Engineer: The target is an EthD domain-containing protein from Actinomycetes.

Target sequence: MEKLVYLLWAESDTVAEDLAGTVATKLLEIDGVRGVQVNVSDSAVAGAMLRITTFDRPVSAIASVWVDSSAQLSARLAAVFATVCSDVAGYLVTESVAIEPPRSEAGERSSGLANVAILRRPADLDRDDWLDRWLGPHTRVAIETQDTFGYVRNAIVRSVTPGASPIDGIVEELFPIAALSDPHAFYGSAGDADELTQRITRLMASVATFGADRDLDVVPTSRYVFREPFAK

Starting binder sequence: MKKKYNLEAKIFRTKGGKQLIVFYLPIEAENPEEALEIFEEMLEFYGFVGDERIRIMDENDYLEEFIEIKEEE

This is the structural model for those sequences.
Amino acid sequence: MEKLVYLLWAESDTVAEDLAGTVATKLLEIDGVRGVQVNVSDSAVAGAMLRITTFDRPVSAIASVWVDSSAQLSARLAAVFATVCSDVAGYLVTESVAIEPPRSEAGERSSGLANVAILRRPADLDRDDWLDRWLGPHTRVAIETQDTFGYVRNAIVRSVTPGASPIDGIVEELFPIAALSDPHAFYGSAGDADELTQRITRLMASVATFGADRDLDVVPTSRYVFREPFAK
Amino acid sequence: MKKKYNLEAKIFRTKGGKQLIVFYLPIEAENPEEALEIFEEMLEFYGFVGDERIRIMDENDYLEEFIEIKEEE
């Protein structure tokens, strides 16, 4: 089983509904699709404190599709997304789960805020060193400085759509819904201003070690799971 | 009596590549000037410094807009 992640751009007000409805239905009907998750930047997260756009346009949604064969299905999946999206960039990834996301009811919005970060490796940092910093010591720092209750890292293996921009990682972190507008809820500092400052400072120092202080996208999303990739 | 203001900054950063940062925060303050002061302190704390455009909305959706060029660190 392989994981594909698609970055999606759309101009329509209905893209969230289309992705959660007809697109999800079409994906689930394809033989060899084992799981479907959609993260959409919709009205439920419109009040989020932070969005960072390094792409020419903000990413509208991120779709995760687990498949039997990426070589057989990646183009067909991209064609489905293209029915409602103006641009589609697909990637084959390796997934590392640091905090298992809670189960949610199929097709229902998962509770909280799902922040998706898109990472680009600095040109002067070797890939193995970059992966070690990001997936090694940064893991503990991210967990200890933020009130994250789900944490999934996706390392890019290769692009699977023509013209996809080079990126190196896609990260999903789940936060309590109050984190949309309350830094104490985001960082887990419980109203303690000194603790908030210390957590932000420690996190910022850690992201700088692998270049995630620049050249990133941050996309606030609502998370929907339409099929879990592993049997329940 | 404190009022609720919605502040949005659009910050163009060019150091380390071209980025658009959108930072949005509801702030309770006595007046829009106090709300802006609080908001700008948070922008500086997060290092969101660059060519900025700040919009202020109040409970009646009235908008004020400020444009400032800031030196990146």

All structures and outcomes here are computed predictions, with no binding measurements behind them.

What does Leu20Tyr do in the binder?

Analyst: It is predicted to impair binding severely. Leu20, on the binder's second strand, pairs backbone to backbone with target Thr53. With tyrosine, the model cannot place the binder reliably. Either residue could make that backbone hydrogen bond, so the contact doesn't explain the loss. The starting design remains the parent, the one we build on and compare against.

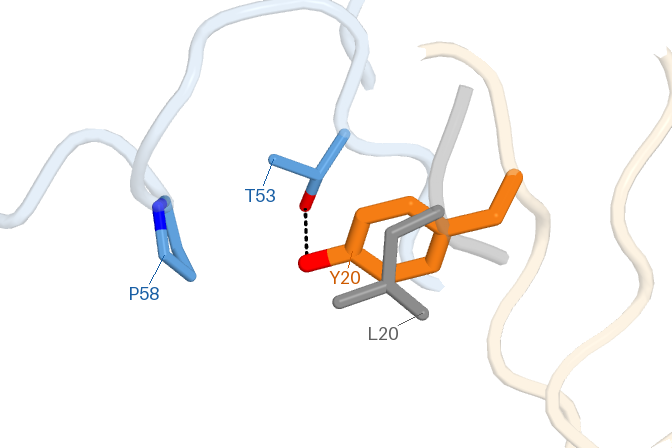
Leu20Tyr, with the old side chain in gray, the new one in orange, and target Thr53 and Pro58 in blue. Each close-up shows one of several predicted models, with close polar atoms joined by dashes; the description keeps to bonds found in a majority of the models.

Engineer: What about Phe45His with Tyr46Trp?

Analyst: That design is much less likely to bind, by the model. On the binder's first helix, Phe45 rests against target Thr197 and Ile200, and Tyr46 against target Tyr187 and Ile200. No dependable complex emerges after the change. Added polarity or added bulk could be responsible.

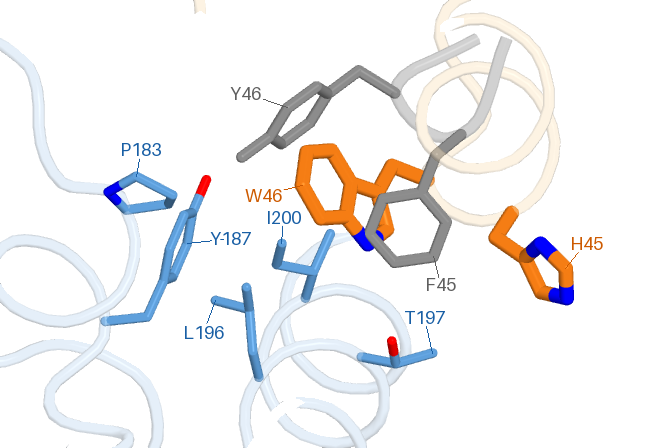
Phe45His and Tyr46Trp near target Tyr187, Thr197 and Ile200.

Engineer: And Phe23Tyr together with Met42Phe?

Analyst: Predicted binding is badly impaired. The binder's strand residue Phe23 contacts target Met49 and Leu50, while its helix residue Met42 only grazes target Pro183. The new design's placement is uncertain. A hydroxyl may suit those nonpolar neighbours poorly, or the rigid ring at 42 may crowd the helix.

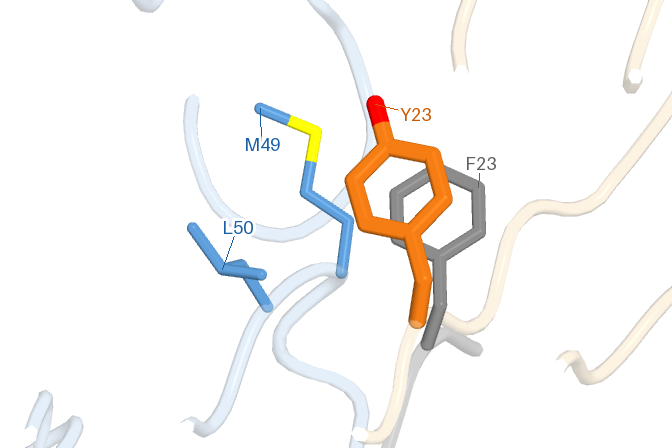
Phe23Tyr beside target Met49 and Leu50.

Engineer: How does Gln19Arg fare?

Analyst: The model makes binding far less likely. Gln19, on the binder's second strand, hydrogen-bonds to target Thr54 and the backbone of Leu216. Arginine leaves the binding geometry unresolved, perhaps because it is longer, charged and unable to accept hydrogen bonds as an amide does.

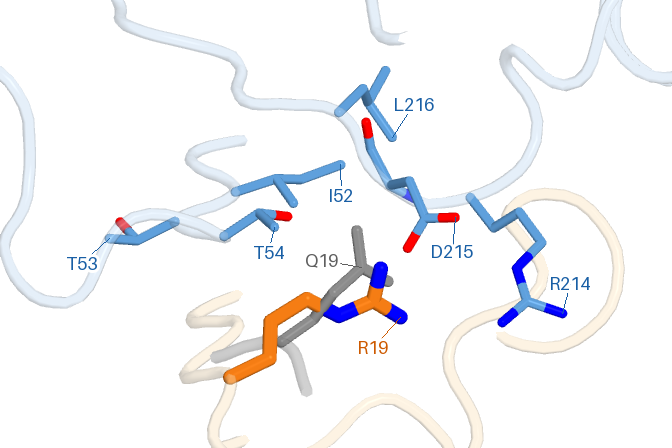
Gln19Arg with target Thr54, Asp215 and Leu216.

Engineer: What happens with Ile21Glu?

Analyst: This substitution is predicted to impair binding greatly. Ile21, on the same binder strand, lies against target Ile52, and the glutamate design finds no convincing fit. Burying a charge against a hydrocarbon side chain is probably costly.

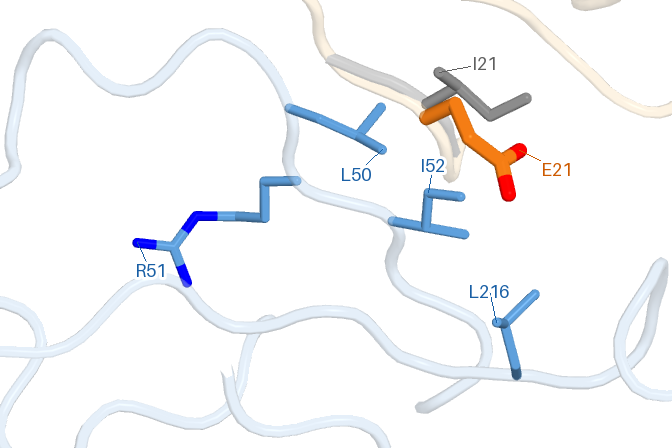
Ile21Glu laid onto the parent's pose, near target Leu50, Ile52 and Leu216.

Engineer: Suppose Gln19Asn is combined with Leu20Arg?

Analyst: Binding becomes much less likely, by the model. The parent's hydrogen bonds to target Thr53, Thr54 and Leu216 give way to an uncertain arrangement. Asparagine may be too short to reach glutamine's partners, though its effect can't be separated from arginine's.

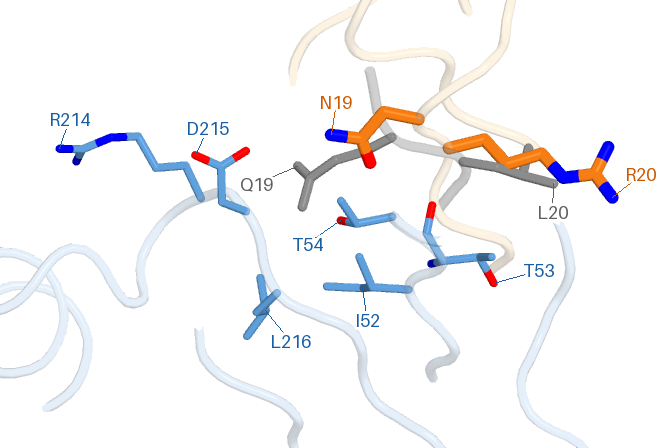
Gln19Asn and Leu20Arg overlaid on the parent's pose, with target Thr53, Thr54 and Leu216.

Engineer: And Gln19Glu alone?

Analyst: It is expected to impair binding sharply. Glutamate keeps glutamine's shape, yet the binder is no longer placed securely at target Thr54 and Leu216. Losing the amide's hydrogen-bond donor is a plausible cause. Together, the variants suggest that position 19 needs both glutamine's reach and its neutral amide.

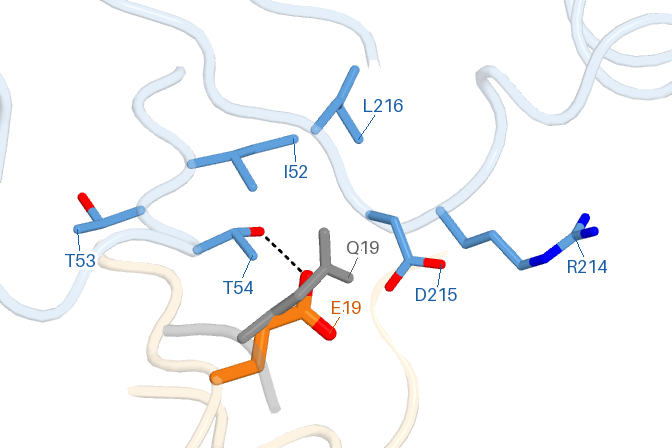
Gln19Glu among target Thr54, Asp215 and Leu216.

Engineer: What comes of Phe23Thr plus Phe45His?

Analyst: By the model, this pair is far less likely to bind. It replaces one phenyl ring lying on target Met49 and Leu50 and another on target Thr197 and Ile200, and no trustworthy interface results. Reduced hydrophobic contact at either site could account for that.

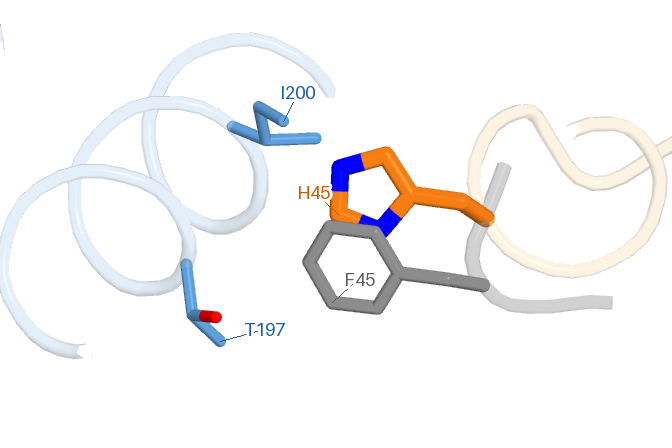
Phe45His next to target Thr197 and Ile200.

Engineer: How about Phe48Val?

Analyst: The prediction is strongly impaired binding. Phe48 reaches from a binder loop to target Leu50, whereas the valine design has no well-defined position. Valine is also hydrophobic, so the ring's size or shape seems to matter.

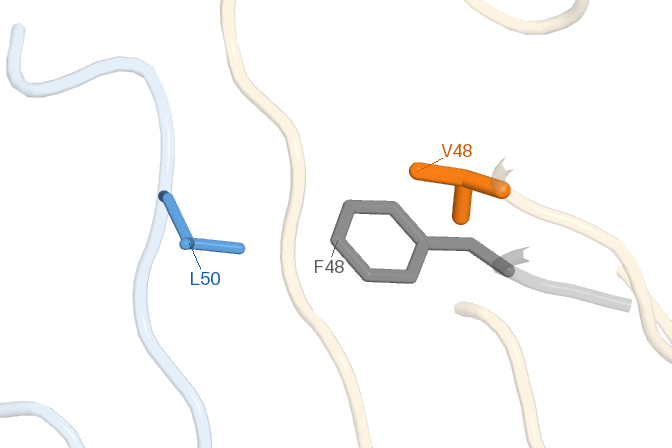
Phe48Val beside target Leu50.

Engineer: What does Tyr46Val do?

Analyst: It is predicted to impair binding, though less drastically. The binder loses the ring that meets target Tyr187 and Ile200, and its placement becomes doubtful. A short, branched side chain probably can't span the gap.

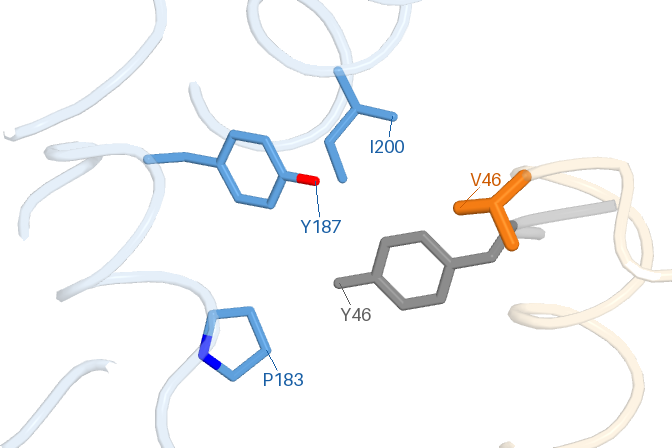
Tyr46Val with target Pro183, Tyr187 and Ile200.

Engineer: And Tyr46Phe?

Analyst: This design is more likely to bind, by the model, and replaces the starting design as the parent. Without its hydroxyl, the ring keeps target Ile200 but loses Tyr187. Binder Arg13 also loses its hydrogen bond to the backbone of target Asp213, so the contacts don't explain the gain.

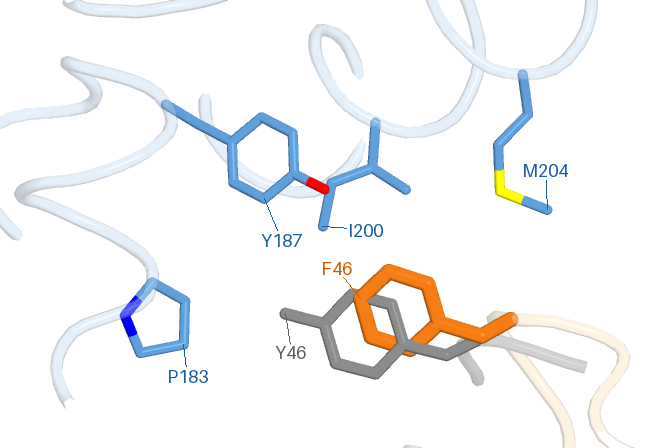
Tyr46Phe near target Tyr187, Ile200 and Met204.

Engineer: On that parent, what do Phe23Asn and Leu25Met do?

Analyst: They are predicted to impair binding heavily. In this parent's second strand, Phe23 only brushes target Met49 and Leu50, while Leu25 sits against target Met49 and Pro183. The new design yields no reliable complex. Polar asparagine may be a poor match here, but methionine could contribute too.

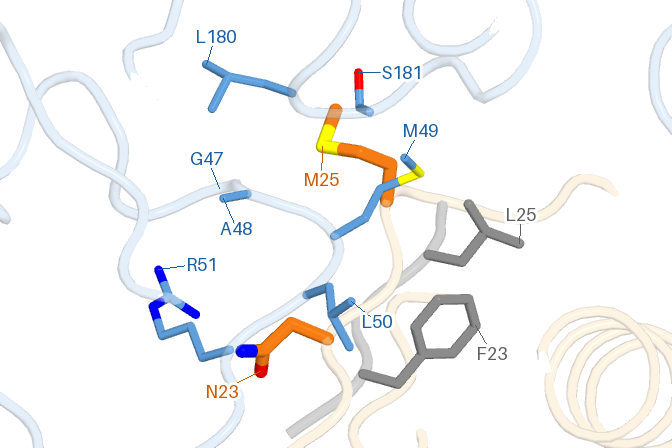
Phe23Asn and Leu25Met laid onto the parent's pose, near target Met49, Leu50 and Ser181.

Engineer: What about Phe46His?

Analyst: It is predicted to improve binding. Where phenylalanine met just target Ile200, histidine nestles against Tyr187, Ile200 and Met204 and hydrogen-bonds to Tyr187. Binder Arg13 regains its bond to target Asp213, and binder Met42 settles against target Pro183 and Ile200. A compact ring with polar nitrogens appears to suit this mostly nonpolar patch with its tyrosine hydroxyl. His46 is carried forward.

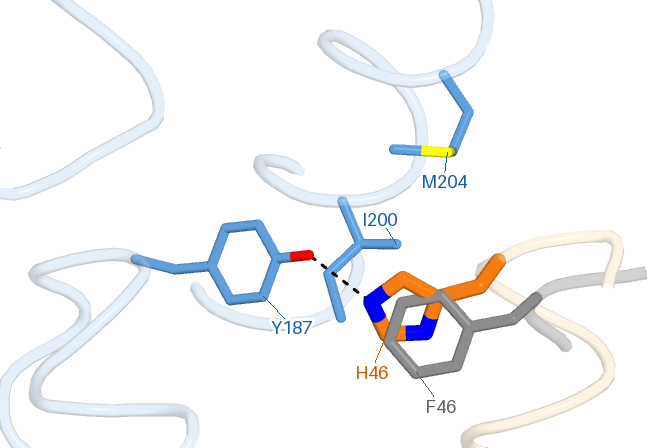
Phe46His with target Tyr187, Ile200 and Met204.

Engineer: How does Leu20Tyr fare alongside Pro26Lys?

Analyst: The model rates that design much less likely to bind. In the parent's strand, Leu20 pairs with target Thr53 and Pro26 leans on target Ser181; afterwards, the binder's position is unclear. Leu20Tyr was damaging alone in the starting design, so this says little about lysine.

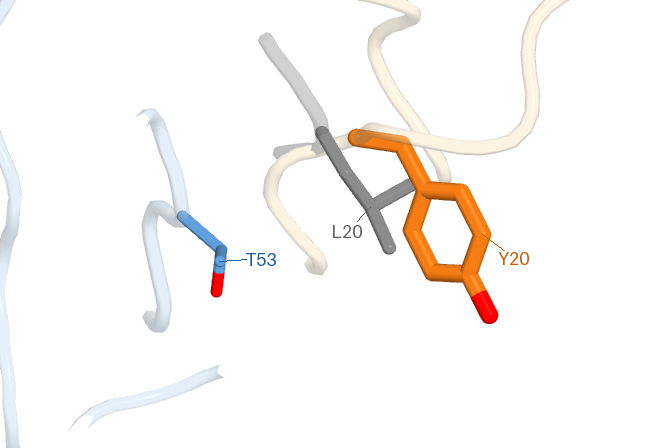
Leu20Tyr superimposed on the parent's pose, beside target Thr53.

Engineer: And Tyr24Arg with Phe45Leu?

Analyst: Together they make binding more likely, by the model. Binder Arg24 keeps the strand's backbone pairing with target Met49 and adds a hydrogen bond to the backbone of Ala48. Binder Leu45 touches target Thr197 and Ile200, where this parent's Phe45 reached only Thr197. Binder Phe48 also picks up target Ile52. The added bond, the closer packing or both may help, and both substitutions enter the parent.

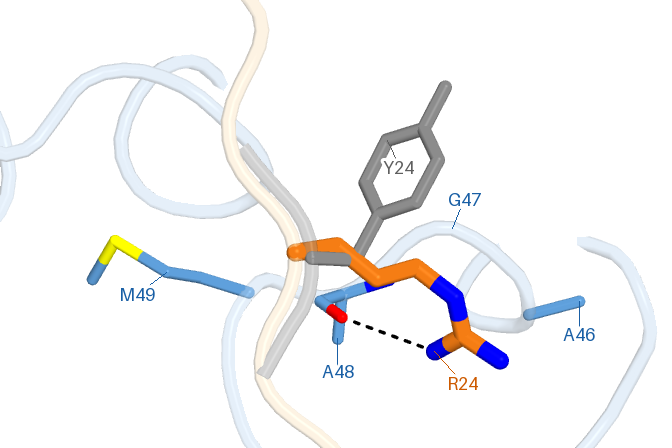
Tyr24Arg along target Ala46, Gly47, Ala48 and Met49.

Engineer: What does Lys18Asp change?

Analyst: Predicted binding stays about the same. Either residue in this binder loop only skims target Thr53 and Thr54, which may be why reversing the charge matters so little. The parent keeps Lys18.

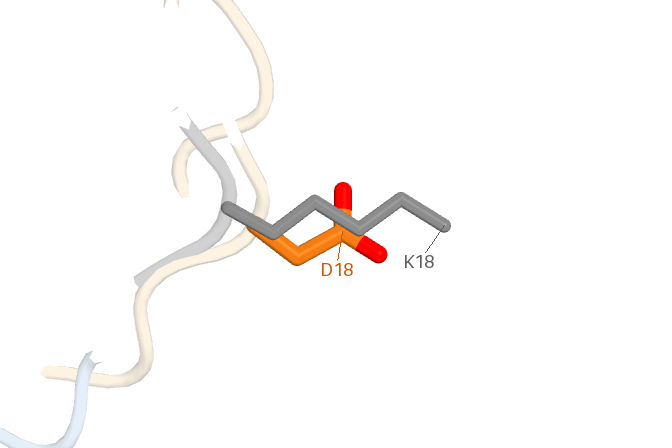
Lys18Asp, with no target residue close enough to be drawn.

Engineer: How about Gly16Tyr?

Analyst: By the model, it is about as likely to bind as the parent. Gly16, in a binder loop, scarcely meets target Asp215. Tyrosine lies against target Arg214, and binder Gln19 gains a hydrogen bond to that residue's backbone. These contacts bring no clear benefit, so glycine stays.

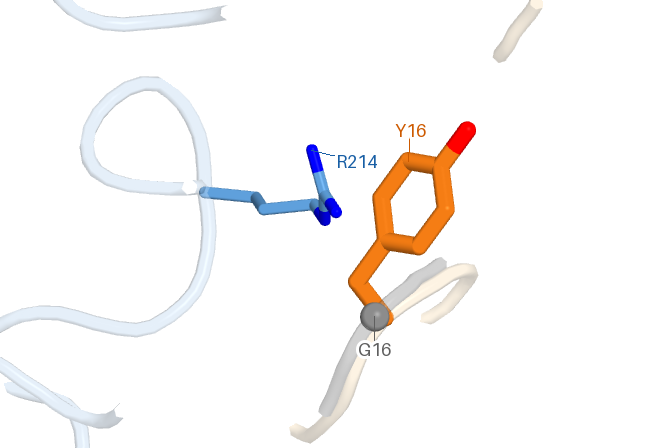
Gly16Tyr beside target Arg214.

Engineer: And Gly16Trp?

Analyst: It is predicted to leave binding essentially unchanged. Tryptophan replaces glycine's glancing contact with packing against target Arg214 and Asp215, while binder Gln19 trades its bond to the target backbone at Leu216 for one at Arg214. Extra bulk seems tolerated without being useful, and the substitution isn't kept.

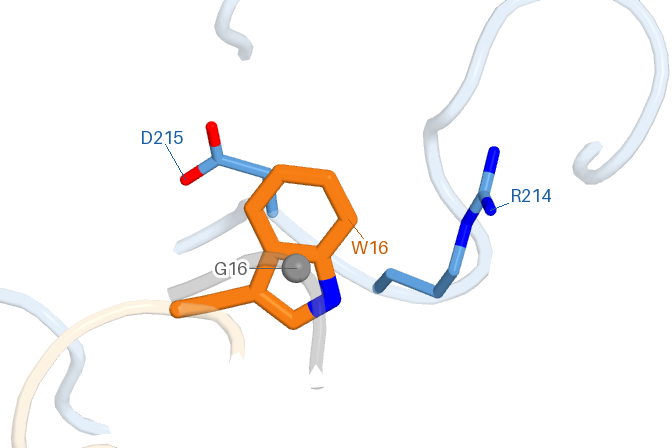
Gly16Trp beside target Arg214 and Asp215.

Engineer: Which design ranks highest overall?

Analyst: The one carrying Tyr24Arg, Phe45Leu and Tyr46His relative to the start. By the model, it is far more likely to bind than the starting design, and its interface is predicted with confidence.

Its sequence: MKKKYNLEAKIFRTKGGKQLIVFRLPIEAENPEEALEIFEEMLELHGFVGDERIRIMDENDYLEEFIEIKEEE

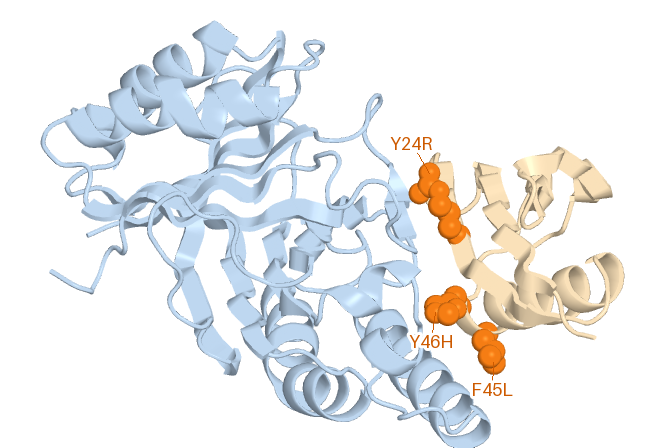
The whole final complex, with the target in pale blue, the binder in pale orange and side chains that differ from the start as orange spheres.

Engineer: What does this target want from a binder?

Analyst: The predictions favor a strand whose positions 20, 22 and 24 pair with the backbone of target Thr53, Arg51 and Met49. Around it, they favor hydrophobic side chains: binder Ile21, Phe23, Leu25 and the large loop residue Phe48 cover target Met49, Leu50 and Ile52. Hydrogen bonds flank this patch, from binder Gln19 to target Thr54 and Leu216, and from binder Arg13 and Arg24 to the target backbone at Asp213 and Ala48.

On the binder's helix, the preferred residue at 46 is histidine, a small ring that both packs and hydrogen-bonds to target Tyr187. Nonpolar binder Met42 and Leu45 join it around target Ile200, although Leu45 and Arg24 are supported only as a pair.

The predictions argue against a charge at binder position 19 or 21, tyrosine at 20, and valine at 46 or 48. More polar residues at 23 or 45 also look unfavorable, but appear only in combinations. Aromatic rings at 16 and a charge reversal at 18 offer no clear predicted gain.